Scientist: A tyrosine sits on a loop of this target, a DUF2286 domain-containing protein from Ignisphaera, at a site that also takes in strands and a helix. Our binder is a nanobody.

The target sequence is MSREWIDRLKKVFEELGISYEIEEAVRIHINDMIVQISEGGEGEMNVSISVALPSSEVSVDDVSKYARDIEKAFNLAARLNRGELLYELDTSLPSYPTLYITRVYRDKDALVNDLINALRSVVHGSTVSSH

The starting nanobody is EVQLVESGGGLVQAGGSLRLSCAASGSTFSHLAMRWYRQAPGKQRELVASILAGGTTTYVDSVKGRFTISRDNAENTLYLQMNSLKPEDTAVYYCWDLVVFSGKEEYWGQGTQVTVSS

How do they meet?

Colleague: All structures and binding effects here come from computation, not measurement. Numbering runs sequentially along each chain, with no antibody scheme. The tyrosine is the target's Y96, which lies against the binder's L32, A33 and L98. CDR2 covers the target's D32 and nearby helix, while K104 in CDR3 forms a salt bridge with the target's D90.

Scientist: What does F29Y/G54A do?

Colleague: It ranks far worse than the start. In CDR1, F29 rests against the target's E23; in CDR2, G54 hydrogen-bonds through its backbone to the target's N31 and D32. The variant cannot be placed reliably. A methyl group might crowd that close backbone approach, but the added hydroxyl at 29 could also be responsible.

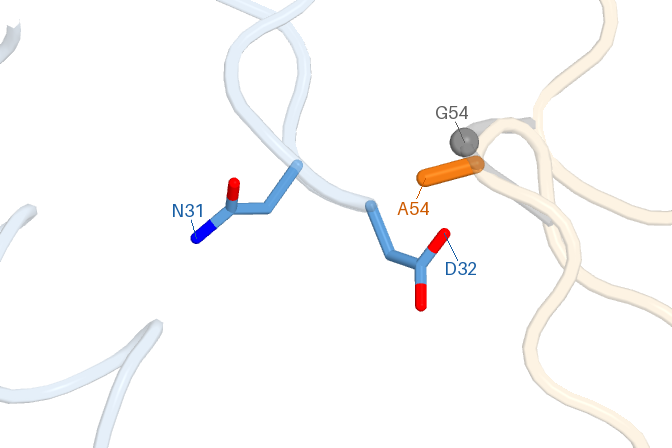
G54A is shown near the target's N31 and D32, with the old residue gray, the new one orange and target residues blue. These views use one predicted model apiece and draw its polar contacts as dashes; the description keeps to bonds found in a majority of the models.

Scientist: And Y59W/F101Y?

Colleague: That scores below the start, with no dependable pose. Y59 in CDR2 only grazes the target's D62, and F101 in CDR3 brushes its E23 and R27. Both changes enlarge an aromatic side chain, but such faint contacts don't explain the drop.

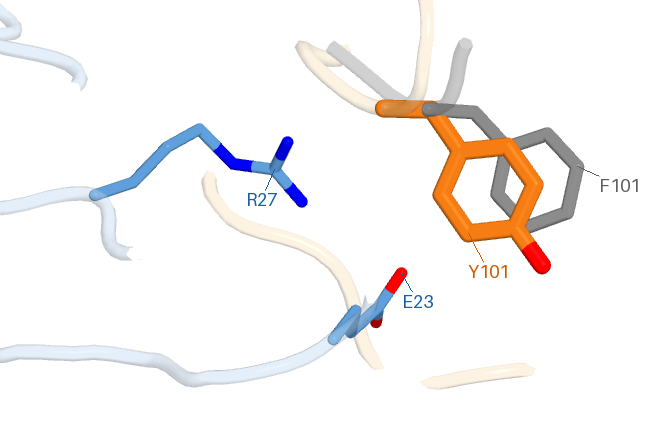
F101Y is laid onto the earlier pose beside the target's E23 and R27.

Scientist: What about L52Y alone, in CDR2?

Colleague: It is a better predicted binder and becomes the working design. Leucine lies against the target's D32 and Y66. Tyrosine keeps D32, reaches K65 and Y96, and hydrogen-bonds to Y66, so a longer ring with a polar tip seems to suit this mixed surface. Elsewhere, the binder's W96 meets the target's Y96 and its K64 pairs with the target's D61, though its R35, T57 and K64 give up hydrogen bonds.

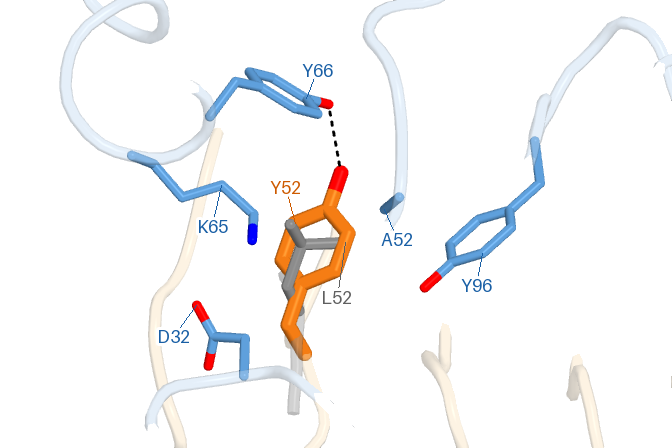
L52Y is shown among the target's D32, K65, Y66 and Y96.

Scientist: How does Y52D/T56D compare?

Colleague: It is strongly disfavored by the calculation, and its placement is uncertain. Besides removing the ring at 52, it replaces T56 in CDR2, which hydrogen-bonds to the target's D32 and R68 and leans on K65. Putting carboxylates beside the acidic D32 plausibly adds repulsion, despite the basic residues nearby.

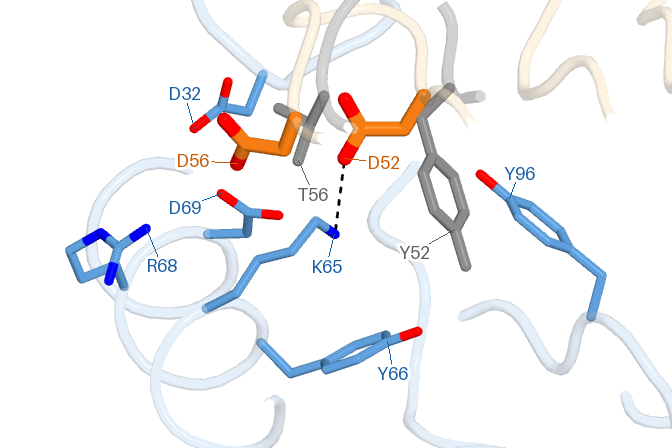
Y52D/T56D is shown with the target's D32, K65, Y66 and R68.

Scientist: And uncharged residues there, Y52S/T56V?

Colleague: This also scores far below the working design, with no trustworthy pose. Serine cannot span the surface that tyrosine covers, and valine has threonine's shape without its hydrogen-bonding hydroxyl. Added charge is therefore not the only way to upset this patch, though the two losses can't be separated.

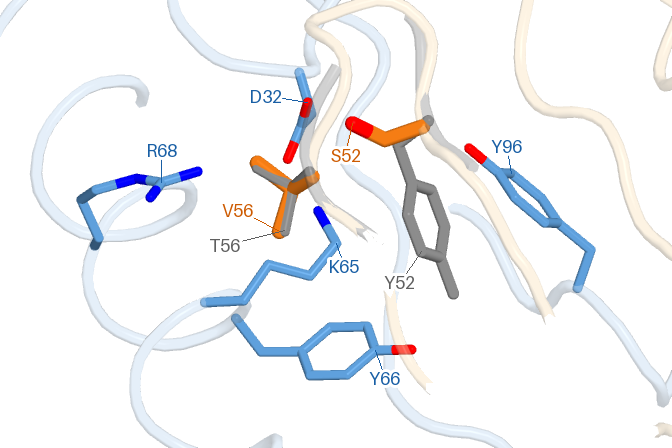
Y52S/T56V is laid onto the earlier pose near the target's D32, K65, Y66 and R68.

Scientist: What happens with L32Y/K104F?

Colleague: It is a much poorer predicted binder. The binder's L32, in CDR1, sits against the target's I34 and Y96, while K104 pairs with D90 and hydrogen-bonds to T98 and the Y96 backbone. Phenylalanine can make none of those polar bonds, and tyrosine may be too bulky at 32. No reliable complex emerges to tell which matters more.

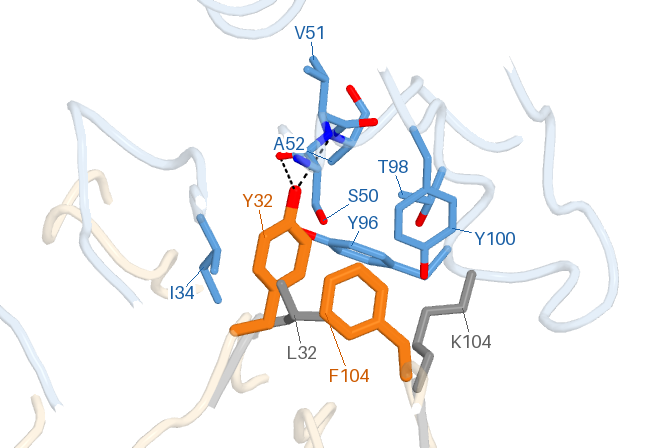
L32Y/K104F is shown near the target's I34, S50, Y96 and T98.

Scientist: What about A53E/T56R in CDR2?

Colleague: It ranks far worse, and the model cannot settle on a pose. A53 lies against the target's D32 and hydrogen-bonds through its backbone to H29. Glutamate would bring negative charge near D32, and arginine at 56 positive charge near K65 and R68. Either could be unwelcome.

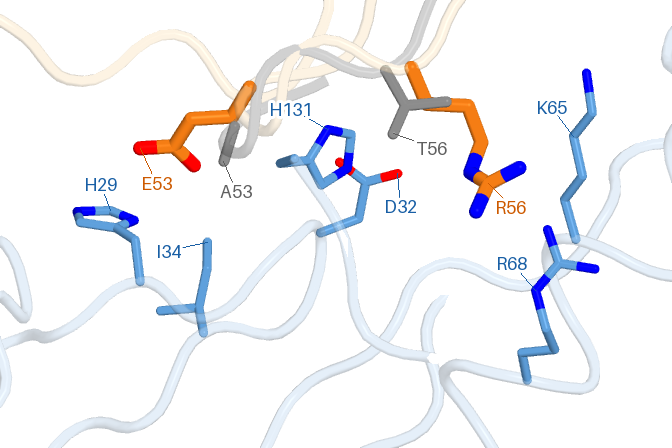
A53E/T56R is shown with the target's H29, D32, K65 and R68.

Scientist: And L32S by itself?

Colleague: The calculation favors it, so it joins Y52 in the working design. Serine gives up leucine's contact with the target's I34, but stays against Y96 and adds a hydrogen bond to it. The binder's F101 now settles onto the target's I34, Q36 and S48. The gain may come from both the new bond and the room left for CDR3.

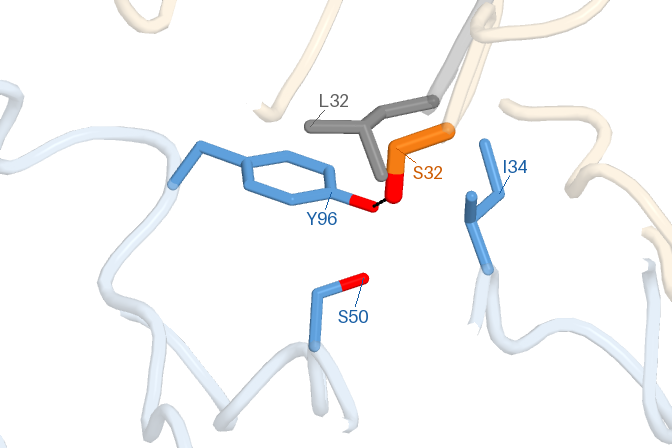
L32S is shown beside the target's I34, S50 and Y96.

Scientist: How does S32N/G54T fare?

Colleague: It scores far below the working design and has no credible placement. Asparagine could still hydrogen-bond to the target's Y96, though with a different reach. Threonine puts a branched side chain where the binder's backbone meets the target's N31 and D32. I suspect the lost glycine, but this pair doesn't isolate it.

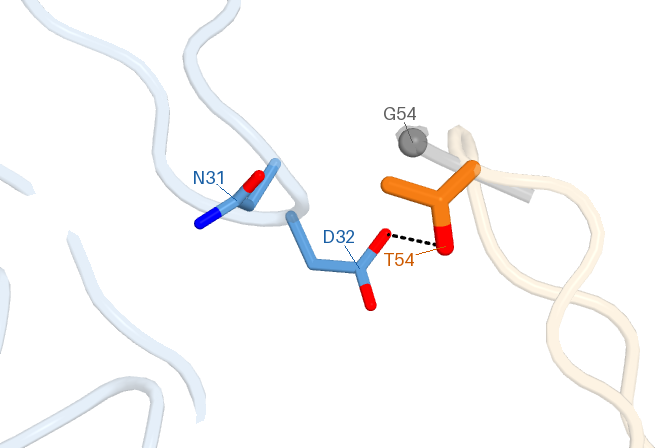
G54T is shown next to the target's N31 and D32.

Scientist: What about L98V/E105R in CDR3?

Colleague: It ranks better, and both changes are carried forward. Valine keeps leucine's contact with the target's Y96 but lets go of L93, which R105 now skims; E105 had no lasting contact. The binder's V100 gains contact and a backbone hydrogen bond with the target's Y100, and K104 rests on T98. The loop may seat better, or the charge reversal may suit an acidic target.

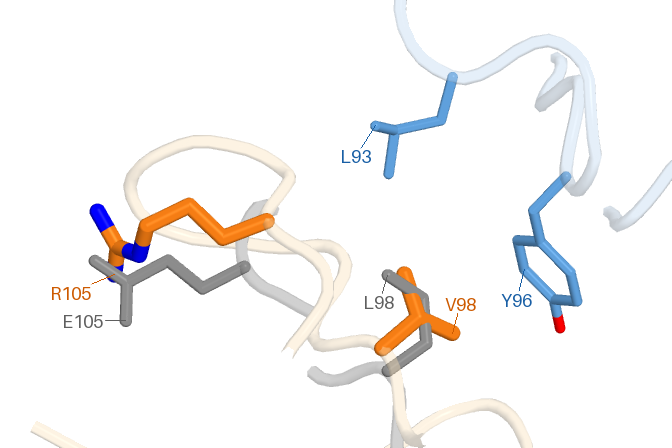
L98V/E105R is shown with the target's L93 and Y96.

Scientist: What does F29A do?

Colleague: It scores about level with the working design, which keeps F29. By now that ring lies across the target's S19, Y20, E21, R27, I28 and H29, whereas alanine only brushes E21, E23 and R27. The binder's A53 and V100 lose contacts too. The contacts don't explain the tie, and they caution against equating a broad footprint with importance.

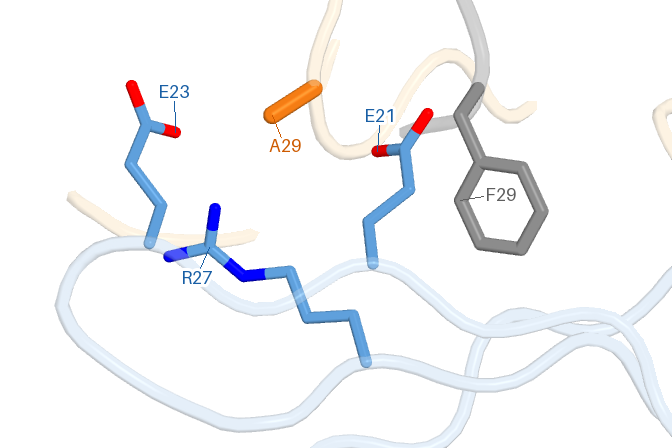
F29A is shown near the target's E21, E23 and R27.

Scientist: And S32L/V100S?

Colleague: That is a poorer predicted binder. Leucine at 32 regains the target's I34 but loses the hydrogen bond to Y96, reversing an earlier gain. The binder's V100 nestles against the target's I34, S50 and Y100, while serine there holds no consistent contact. The binder's S30 and S102 also release the target's R27, and new hydrogen bonds from F101 and E106 apparently don't compensate.

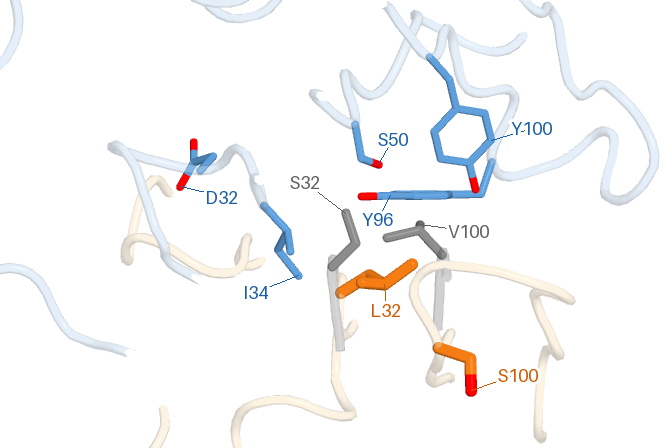
S32L/V100S is shown among the target's I34, S50, Y96 and Y100.

Scientist: What about S30W/G54N?

Colleague: The calculation disfavors it heavily and leaves the pose unresolved. In CDR1, tryptophan replaces a small hydroxyl bonded to the target's R27, and asparagine replaces the glycine facing N31 and D32. Each variant replacing G54 has fallen sharply, which suggests a need for glycine, though each also carries another change.

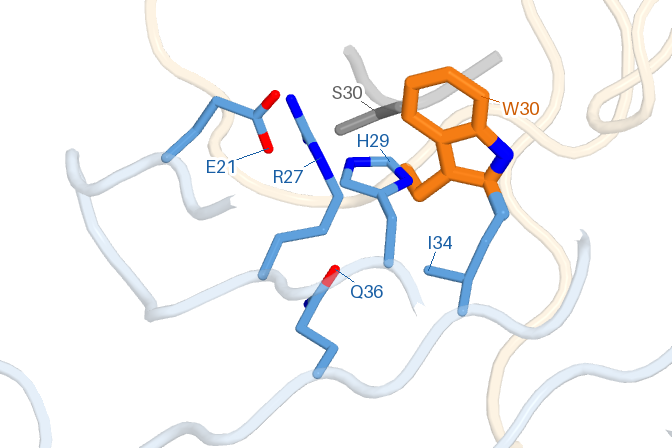
S30W is shown with the target's E21, R27 and H29.

Scientist: How about S32D/G55V?

Colleague: It ranks worse. Aspartate keeps the hydrogen bond to the target's Y96 and adds contact with I34, and V55 in CDR2 keeps glycine's backbone bond to the target's D32. The visible loss is the backbone bond from the binder's V100 to the target's Y100. Partly buried charge or a strained turn might contribute, but the contacts don't decide it.

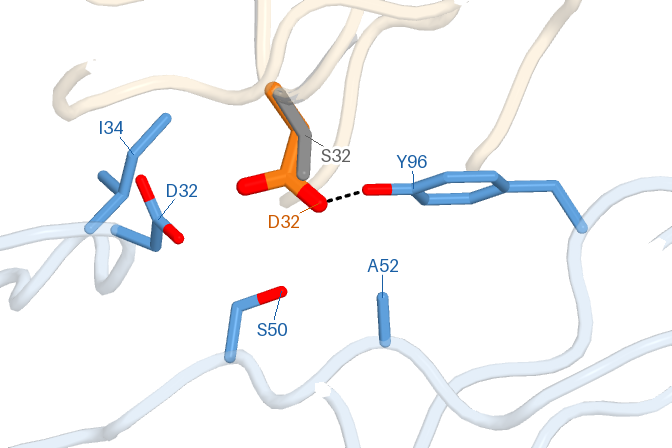
S32D is shown beside the target's I34, S50 and Y96.

Scientist: And V100H alone?

Colleague: It scores far below the working design. Histidine leaves the target's I34 and S50 for Y96 and T98, while still touching and hydrogen-bonding to Y100. The binder's S102 loses its bond to the target's R27, and K104 no longer rests on T98. A compact nonpolar side chain seems to fit here better than a larger polar ring.

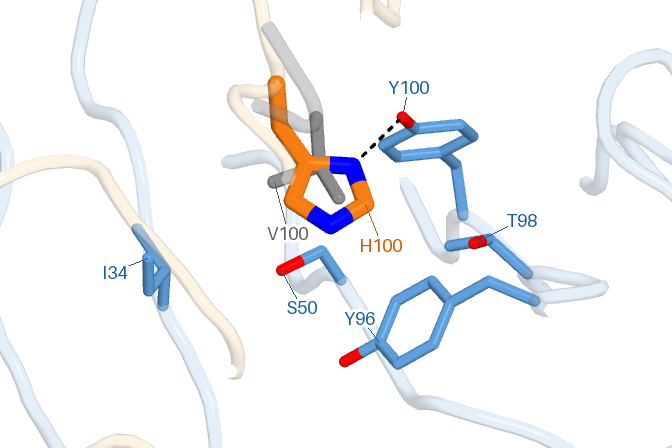
V100H is shown among the target's I34, S50, Y96, T98 and Y100.

Scientist: What comes of Y52D/K104R?

Colleague: It is a far poorer predicted binder, and it docks differently. D52 lands on the target's E84 and L85, away from the tyrosine's patch. R104 pairs with the target's E44 beside G40, abandoning lysine's bonds to D90, Y96 and T98. Keeping the positive charge doesn't preserve the pose, although with Y52 also gone, arginine can't be judged alone.

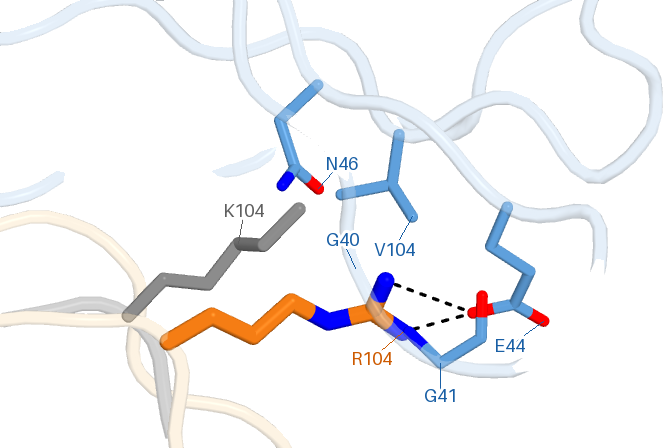
K104R is shown near the target's G40, E44 and N46.

Scientist: And S32E/Y59T?

Colleague: It ranks about the same, so the working design stands. Glutamate hydrogen-bonds to the target's S50, Y96 and I34 backbone, and T59 drops tyrosine's faint touch on D62. Meanwhile the binder's Y52, A53 and V100 each lose contact, so gains and losses may cancel. Position 32 can evidently hold a longer polar side chain, at least in this pairing.

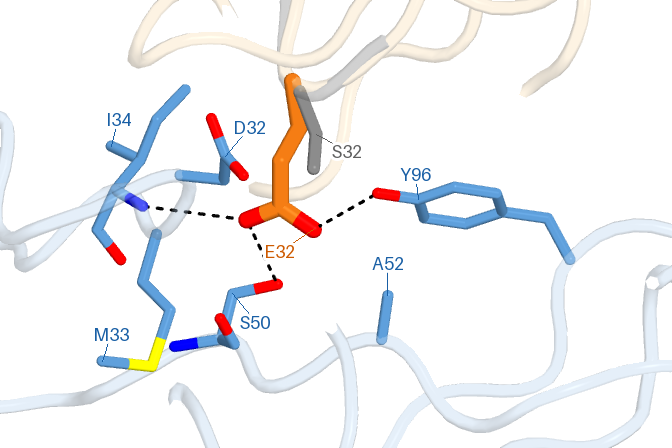
S32E is shown with the target's I34, S50 and Y96.

Scientist: What about S30N/T58A?

Colleague: It scores above the working design, and both changes stay. Asparagine trades serine's hydrogen bond to the target's R27 for one to E21, while still lying against R27. In CDR2, A58 touches the target's D62 as threonine did, and A53 loses contact with D32 and I34. The amide's reach may help, but neither change can claim the gain alone.

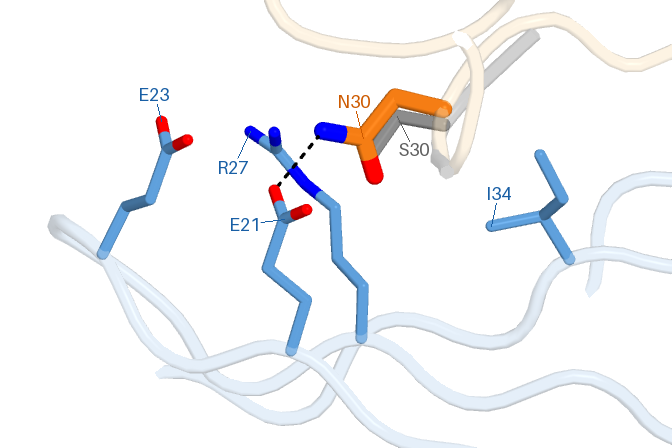
S30N is shown near the target's E21, E23 and R27.

Scientist: Which design comes out best overall?

Colleague: That one, carrying S30N/L32S/L52Y/T58A/L98V/E105R. It ranks far better than the start, with a confidently predicted interface.

Its sequence is EVQLVESGGGLVQAGGSLRLSCAASGSTFNHSAMRWYRQAPGKQRELVASIYAGGTTAYVDSVKGRFTISRDNAENTLYLQMNSLKPEDTAVYYCWDVVVFSGKREYWGQGTQVTVSS

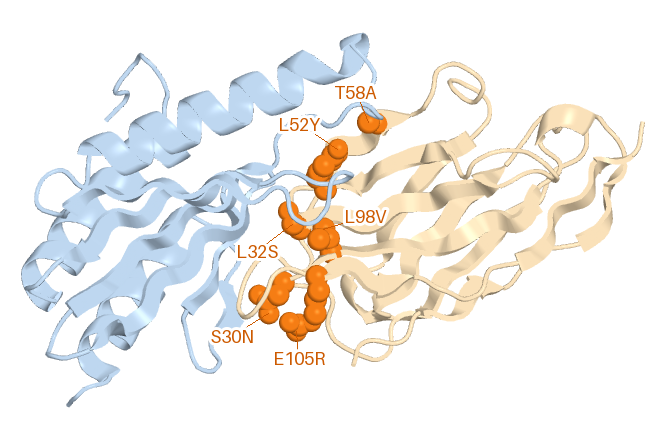
The whole final complex shows the target in pale blue and the binder in pale orange, with side chains that differ from the start as orange spheres.

Scientist: So what does this target want from a binder?

Colleague: The predictions favor surrounding the target's Y96 with the binder's S32, A33, R35, Y52, W96 and V98. Single changes give the firmest lessons: tyrosine over leucine at binder position 52, bridging to the target's helix; serine over leucine at 32, hydrogen-bonding to Y96; and valine over histidine at 100, against the target's I34 and S50, with F101 alongside. The ring at 29 appears dispensable.

Paired changes suggest, less firmly, keeping G54, G55 and T56 around the target's D32, K104 against its D90 and T98, and a modest polar residue at 30 near its E21 and R27. The predictions favor avoiding added bulk or charge in the CDR2 turn, large rings at binder positions 30 and 32, and any loss of the tyrosine at 52.